Scientist: The target is a bacterial coiled coil domain-containing protein, with this sequence: MDKKEYEQKMEKRLHDMDVEIGRMNAKADAAGADVRAGYQKEIRYLRERRQALKAKLNELRSSGTDAWQDIKLGTEQAWNDLSRAVKSAWSKFR

The starting design is an 87-residue minibinder: DELERRRTALAARRAVYDRKIARLDRRQRRIARRIDALEARGGGAEEEIAALRRLDRRLNAIKAAYNQRIEEILDLTMAVDDEELRQ

Predicted starting complex, target first:
């Protein structure tokens, strides 16, 4: 997979996670006051993980083709952190 | 393309449960409005209100089962994504 293809696939995944975070935010807005604060805390954590992935993607975009493999490893770690956080939050919002 | 076919199939499965949950949400909103109307009458509908609250709890249990299926679909989708990124 070349750098541009990797960037495009990761951008799509980031967008899909934005959609998931939006769904959770809608559930939190509909929740009773006694649980809403906990849901909002989880959503803030997800947004922080999303921001970390976005920062890695920006770093990847500005890198040369001979340096991007090192940045790719950090980008994949940020993706794994976000995706695990989304799954964990989803189980709590049931 | 095999990975994309799997991802597309998982997305289709997810959409089924999203629609099922949305339908139950609408039913629960109707139940809530009915209970509100009965309570505004100032009494005499205690058995109907209790039946509606039991139905609402049953719908919550069904939604919980659908959300478990969504969690499983998210696991599988993440596994597909992990495999694709390793290529």
């Amino acid at each position: 997979m070349d750098k541009k293809e990797y960037e495009q696939k990761m951008e799509k995944r980031l967008h899909d996670m934005d959609v998931e975070i939006g769904r959770m935010n809608a559930k939190a807005d509909a929740a009773g006051a006694d649980v809403r604060a906990g849901y909002q805390k989880e959503i803030r954590y997800l947004r922080e993980r999303r921001q970390a992935l976005k920062a890695k993607l920006n770093e990847l975009r500005s890198s040369g083709t001979d340096a991007w493999q090192d940045i790719k490893l950090g980008t994949e770690q940020a993706w794994n952190d976000l995706s695990r956080a989304v799954k964990s939050a989803w189980s709590k919002f049931r | 393309d095999e990975l994309e076919r799997r991802r597309t199939a998982l997305a289709a499965r997810r959409a089924v449960y999203d629609r099922k949950i949305a339908r139950l949400d609408r039913r629960q909103r109707r139940i809530a409005r009915r209970i509100d109307a009965l309570e505004a009458r100032g009494g005499g509908a205690e058995e109907e209100i209790a039946a509606l609250r039991r139905l609402d709890r049953r719908l919550n249990a069904i939604k919980a089962a659908y959300n478990q299926r969504i969690e499983e679909i998210l696991d599988l989708t993440m596994a597909v994504d992990d495999e694709e990124l390793r290529q």

Where do they meet?

Colleague: The binder's second helix lies along a helical surface where the target's Tyr6, Met10, Met17, Trp79 and Trp90 sit among charged residues, including Lys9, Arg13 and Lys87. Its first helix faces the target's Asp16, Glu20 and Arg23. All the structures and outcomes here are computed predictions about the interface, not measurements. Each candidate is compared with the template, the best design so far, and its swaps are kept only if it comes out ahead.

Scientist: What happens with glutamine in place of Asp81 and tryptophan in place of Leu85?

Colleague: Both second-helix residues touch the target's Arg13 and Trp79. Asp81 forms a salt bridge with that arginine, and Leu85 also reaches target Tyr6 and Met10. The candidate comes out behind in the prediction, with no reliable placement. The lost charge pair or the added bulk could be responsible.

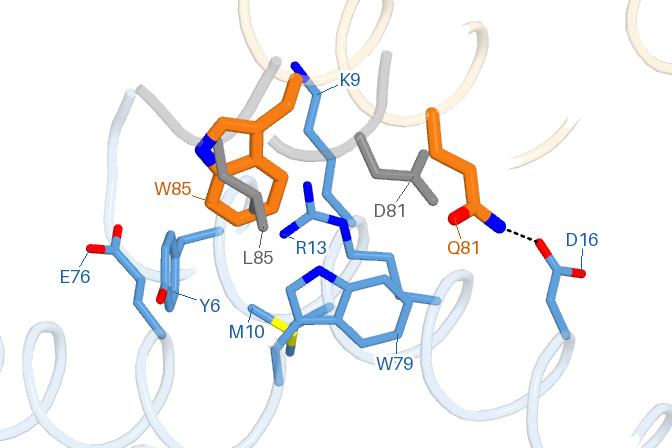
Tryptophan in place of Leu85 and glutamine in place of Asp81, with old side chains gray, new ones orange, and target residues including Tyr6, Arg13 and Trp79 blue. Dashes in these pictures mark polar contacts in a single prediction; the discussion ignores those that don't recur across predictions.

Scientist: And aspartate in place of Arg7?

Colleague: On the first helix, Arg7 pairs with target Asp16 but lies near the target's positive Lys12 and Arg13. This swap comes out behind, and its position on the target is uncertain. Facing Asp16 with another acid may cost more than relieving the repulsion gains.

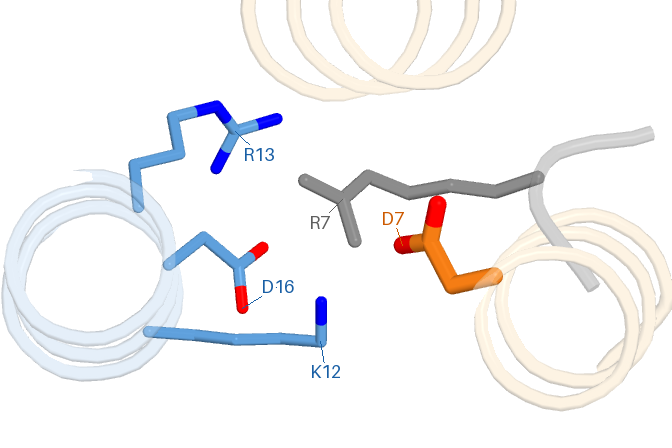
Aspartate in place of Arg7, beside target Lys12, Arg13 and Asp16.

Scientist: What about glutamate in place of Lys63?

Colleague: That second-helix lysine has no consistent contact with the target. The prediction puts the candidate behind, without a dependable pose, and the contacts don't explain why.

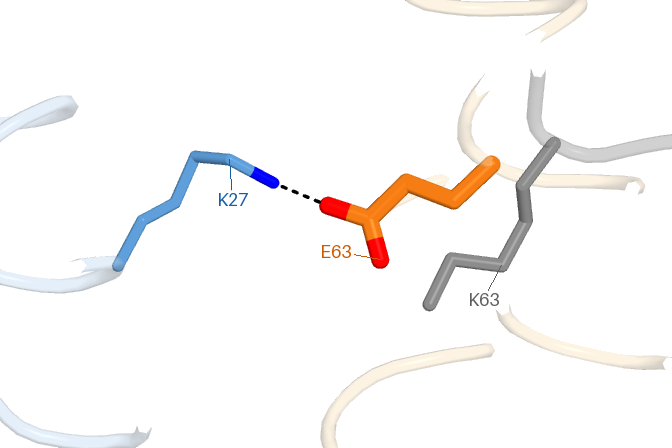
Glutamate in place of Lys63, with target Lys27.

Scientist: How does valine fare in place of Glu71?

Colleague: Glu71, on the second helix, forms a salt bridge with target Arg94. Valine comes out ahead and enters the template. It rests against the target's Lys87 and Trp90, while binder Asn67 trades target Arg94 for Trp90 and a hydrogen bond to the Phe93 backbone. A compact nonpolar group probably suits the tryptophan ring and the lysine's hydrocarbon stem, although binder Leu74 loses its own contact with that ring.

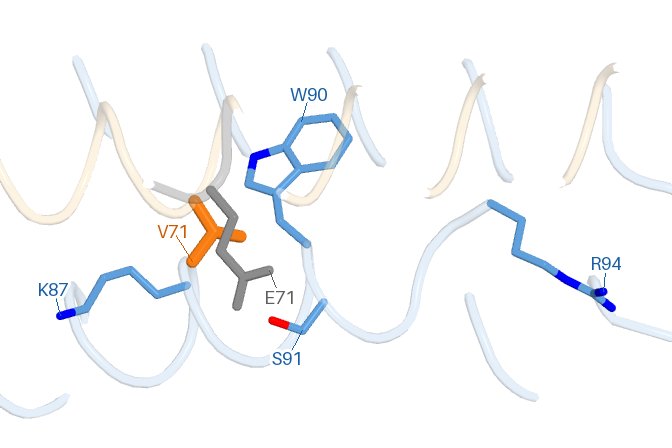
Valine in place of Glu71, near target Lys87, Trp90 and Arg94.

Scientist: Suppose we have methionine in place of Leu74 and proline in place of Asp75.

Colleague: Leu74 now touches target Glu20, and Asp75 pairs with target Lys87. This candidate falls far behind, with no clear docking arrangement. Proline removes the charge and lacks the backbone hydrogen a helix needs, making it a plausible cause, but methionine's share is unknown.

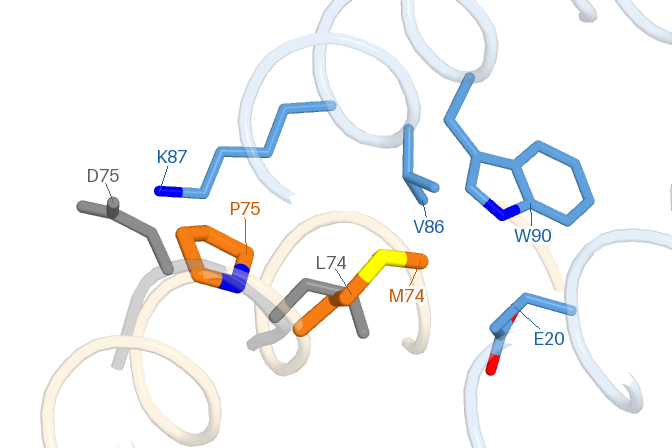
Methionine in place of Leu74 and proline in place of Asp75, near target Glu20, Lys87 and Trp90.

Scientist: What does leucine do in place of Arg14?

Colleague: This first-helix arginine bridges to target Glu20 and lies against target Arg23, despite their shared charge. Leucine comes out far behind, and the binder can't be placed reliably. The salt bridge seems to outweigh the nearby repulsion.

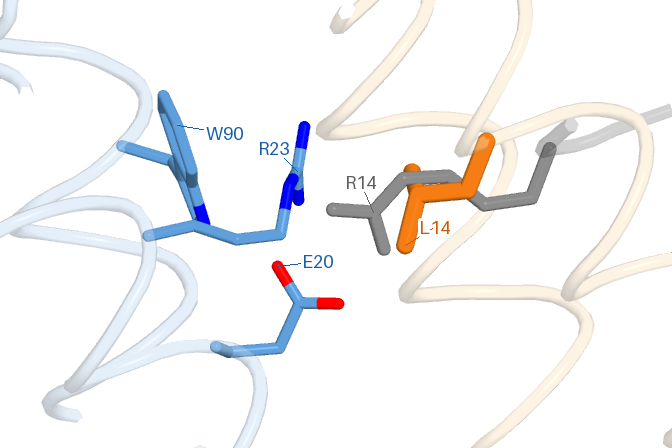
Leucine in place of Arg14, beside target Glu20 and Arg23.

Scientist: And valine in place of Met78, with glutamate in place of Leu85?

Colleague: Met78 contacts the target's Ser83 and Lys87, and Leu85 its Met1, Tyr6 and Arg13. The pair comes out behind, leaving the pose unresolved. Valine may reach too little of the surface, or glutamate may be too polar for leucine's spot.

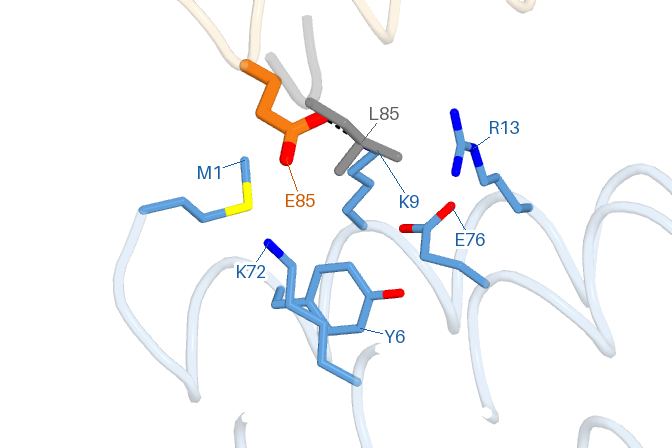
Glutamate in place of Leu85, near target Met1, Tyr6 and Arg13.

Scientist: How about arginine in place of Gln68 and asparagine in place of Val71?

Colleague: Gln68 only grazes target Ser91, while Val71 sits against target Lys87 and Trp90. The candidate lands behind, with no trustworthy pose. Losing valine's nonpolar contact could explain it, though the arginine may also matter.

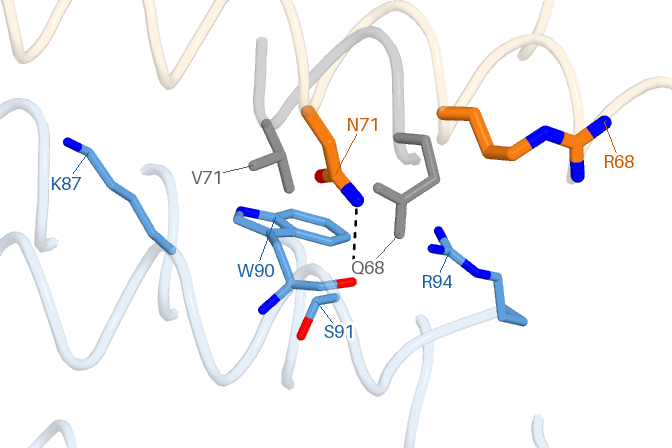
Asparagine in place of Val71 and arginine in place of Gln68, near target Lys87, Trp90 and Ser91.

Scientist: What about phenylalanine in place of Val71 and tyrosine in place of Leu74?

Colleague: Val71 meets the target's Lys87 and Trp90, and Leu74 its Glu20. These swaps come out far behind, and no placement is convincing. Two large rings a helical turn apart may crowd the interface.

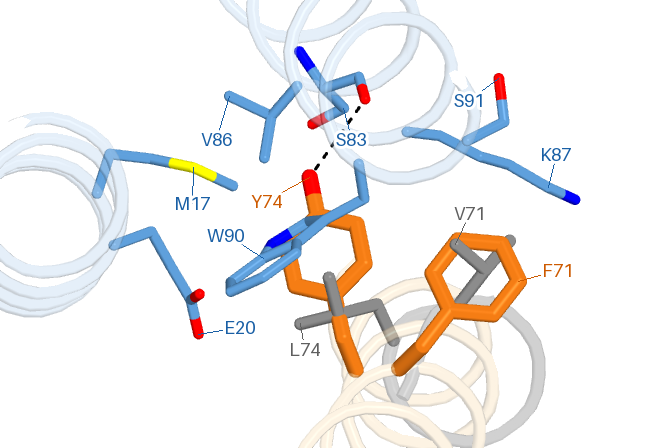
Tyrosine in place of Leu74 and phenylalanine in place of Val71, near target Glu20, Lys87 and Trp90.

Scientist: And tryptophan in place of Asp18, with phenylalanine in place of Asn67?

Colleague: Asp18, on the first helix, pairs with target Arg23. Asn67 touches the target's Trp90 and hydrogen-bonds to its Phe93 backbone. The prediction leaves this candidate far behind, its pose in doubt. Both swaps trade a small polar partner for a bulky ring, and either could be costly.

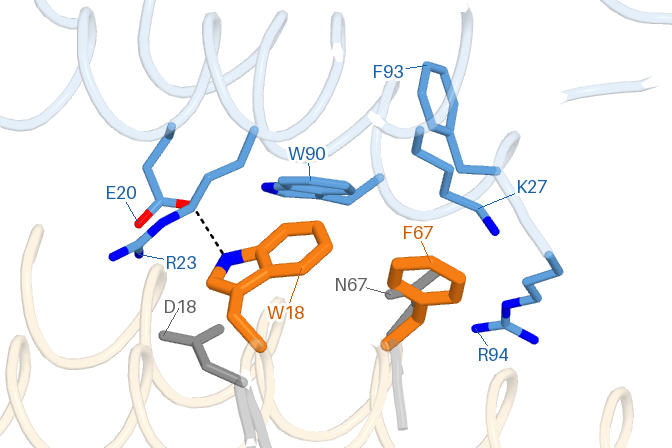
Phenylalanine in place of Asn67 and tryptophan in place of Asp18, near target Arg23, Trp90 and Phe93.

Scientist: What comes of phenylalanine in place of Met78 and leucine in place of Asp82?

Colleague: Met78 lies against target Ser83 and Lys87, and Asp82 bridges to target Arg13. The candidate comes out far ahead and becomes the template. Phe78 keeps methionine's contacts and adds the target's Met17 and Val86, while Leu82 just brushes its Trp79 and Asn80. Binder Leu74 and Asp81 also regain target Trp90 and Trp79, respectively. The ring plausibly fills a nonpolar patch more fully, but the gain belongs to the two swaps together.

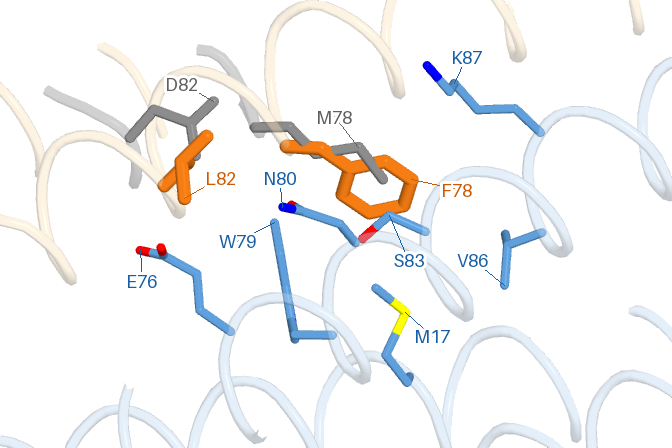
Phenylalanine in place of Met78 and leucine in place of Asp82, near target Met17, Trp79 and Val86.

Scientist: Then asparagine in place of Asp56 and glutamate in place of Leu82?

Colleague: Asp56, on the second helix, has no lasting target contact, and Leu82 skims target Trp79 and Asn80. This comes out behind. The new residues behave much like the old, so the contacts offer little explanation.

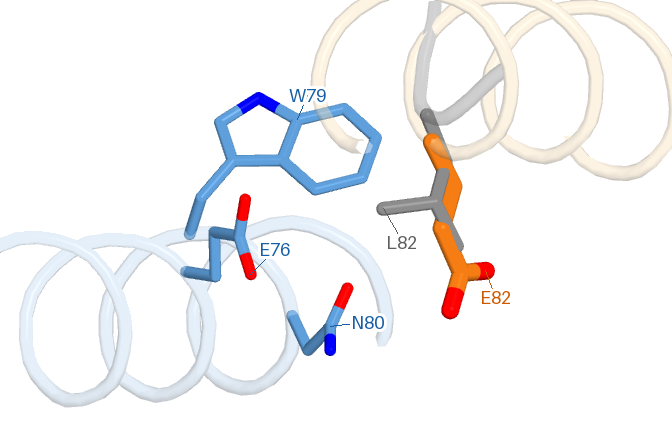
Glutamate in place of Leu82, near target Glu76, Trp79 and Asn80.

Scientist: How do arginine in place of Lys63 and phenylalanine in place of Leu82 fare?

Colleague: Lys63 now rests on target Arg94, near the like-charged target Lys27, while Leu82 lightly meets target Trp79 and Asn80. The pair comes out behind in the prediction. Arg63 keeps the same neighbours, and Phe82 only grazes Asn80. Neither larger side chain finds a new partner, but the cause of the drop is unclear.

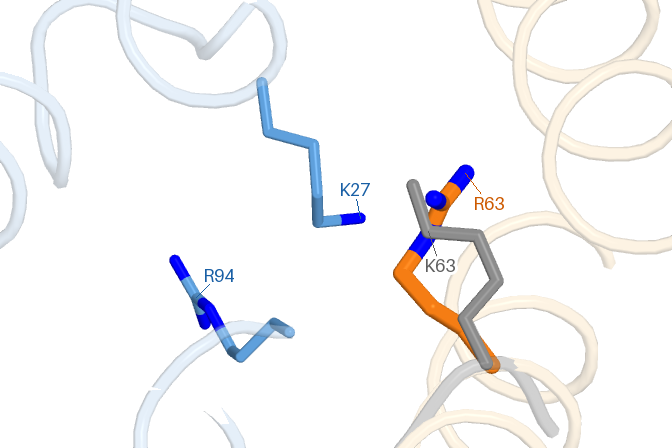
Arginine in place of Lys63, with target Lys27 and Arg94.

Scientist: What about phenylalanine in place of Leu3 and aspartate in place of Ile21?

Colleague: Both are on the first helix, where Leu3 has no regular target contact and Ile21 just reaches target Lys27. The candidate comes out ahead, so both swaps join the template. Asp21 forms a salt bridge with Lys27, Phe3 finds no steady partner, and binder Arg7 settles against target Arg13. The new charge pair is a reasonable explanation, though no candidate isolates it.

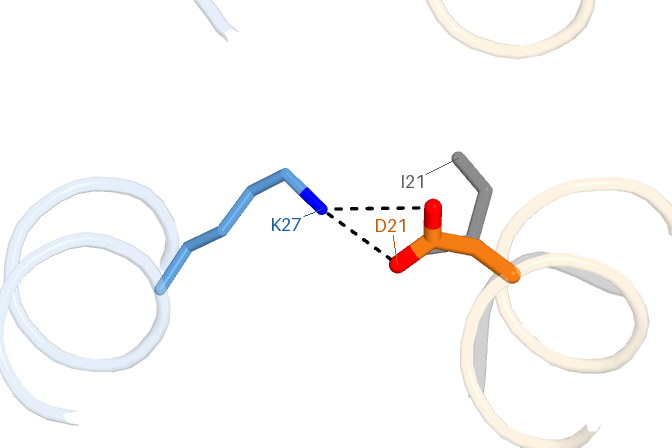
Aspartate in place of Ile21, beside target Lys27.

Scientist: And tryptophan in place of Arg14?

Colleague: Arg14 still pairs with target Glu20 and leans on target Arg23. Tryptophan comes out behind. It touches both and adds target Trp90, but cannot form the salt bridge. As with leucine, this suggests that positive charge matters more here than nonpolar surface.

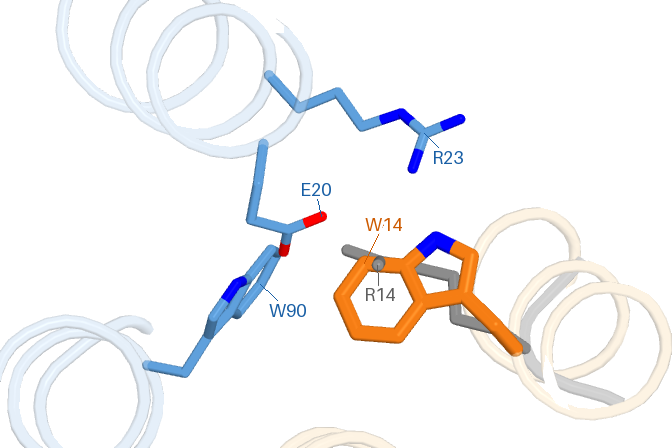
Tryptophan in place of Arg14, near target Glu20, Arg23 and Trp90.

Scientist: What happens with tryptophan in place of Asp75 and lysine in place of Arg86?

Colleague: Each makes a salt bridge, Asp75 with target Lys87 and Arg86, at the second helix's end, with target Glu76. The prediction puts this far behind. Trp75 still touches Lys87, while Lys86 only brushes target Lys72 and Glu76. Losing both bridges is the likely cost, and even a swap that keeps the charge need not keep the pairing.

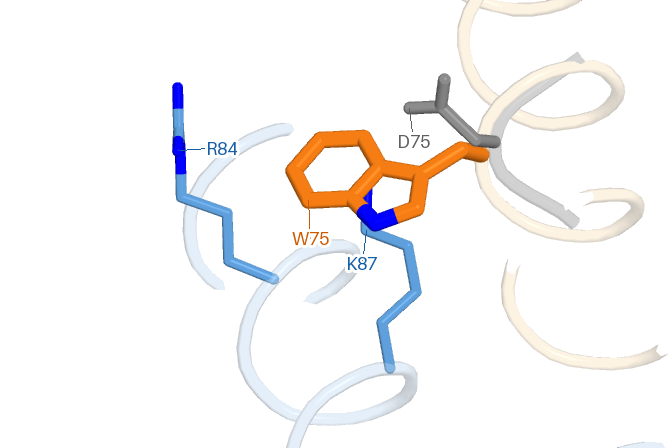
Tryptophan in place of Asp75, near target Arg84 and Lys87.

Scientist: How about tyrosine in place of Asn67?

Colleague: Asn67 contacts the target's Trp90 and hydrogen-bonds to its Phe93 backbone. The swap comes out behind. Tyrosine lies against target Arg23 and Trp90, the hydrogen bond disappears, and the binder shifts, changing contacts elsewhere. The small amide probably helps hold the helices in register.

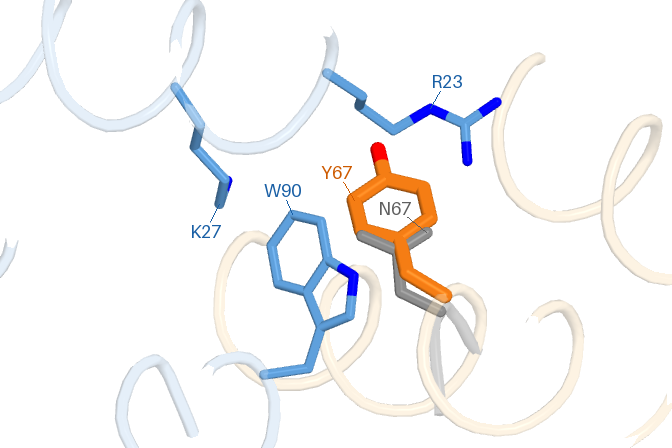
Tyrosine in place of Asn67, near target Arg23, Lys27 and Trp90, with the old binder overlaid on the new pose.

Scientist: And asparagine in place of Val71, with glutamate in place of Phe78?

Colleague: Val71 covers the target's Lys87, Trp90 and Ser91, and Phe78 its Met17, Ser83, Val86 and Lys87. This candidate comes out far behind, with no credible placement. Burying polar groups against largely nonpolar surfaces probably costs them water without supplying new partners.

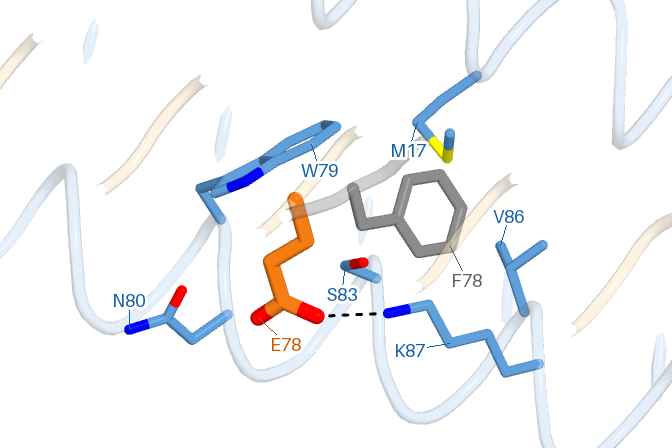
Glutamate in place of Phe78, near target Met17, Ser83, Val86 and Lys87.

Scientist: What about aspartate in place of Lys63 and asparagine in place of Leu74?

Colleague: Lys63 touches the target's Arg94 near its Lys27, and Leu74 meets its Glu20 and Trp90. The candidate comes out behind. Asp63 gains a salt bridge with Lys27 and Asn74 a hydrogen bond with Glu20, but position 74 loses Trp90. Binder Val71 also loses target Ser91, and Asp75 and Phe78 no longer press against target Lys87. The new polar links apparently don't repay the lost packing.

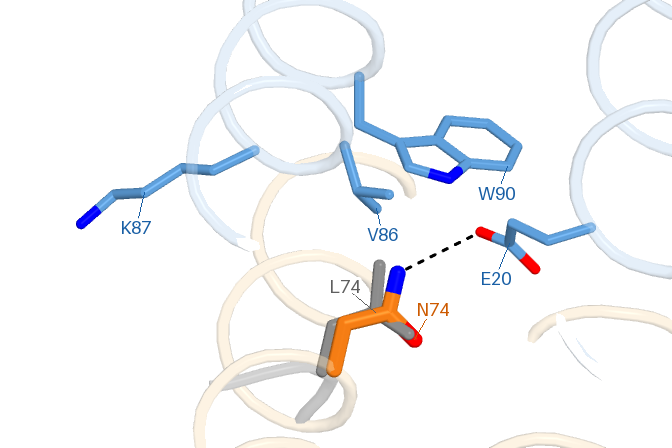
Asparagine in place of Leu74, near target Glu20, Lys87 and Trp90.

Scientist: Which design is best overall?

Colleague: The one carrying Phe3, Asp21, Val71, Phe78 and Leu82: DEFERRRTALAARRAVYDRKDARLDRRQRRIARRIDALEARGGGAEEEIAALRRLDRRLNAIKAAYNQRIVEILDLTFAVDLEELRQ

It comes out far ahead of the start, with a confidently predicted interface.

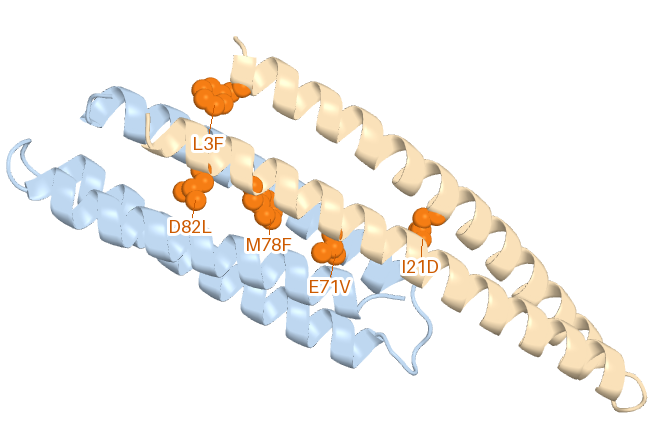
The final complex, with the target pale blue, the binder pale orange, and side chains that differ from the start as orange spheres.

Scientist: So what does this target want from a binder?

Colleague: The predictions favor a nonpolar stripe on the second helix: compact Val71 and Leu74 against target Trp90, and aromatic Phe78 against target Met17 and Val86, accompanied by leucines at 82 and 85. Position 67 suits a small amide that reaches the target's Phe93 backbone.

Around that stripe they favor matched charges, with binder Arg14 facing target Glu20, Asp21 facing Lys27, Asp75 facing Lys87, Asp81 and Glu84 facing Arg13, and Arg86 facing Glu76. They disfavor an acid at 7, glutamate at 63, nonpolar replacements for Arg14, and a ring at 67. Judging from paired swaps, and so less certainly, they also disfavor polar residues in the stripe, rings at both 71 and 74, and proline within the helix.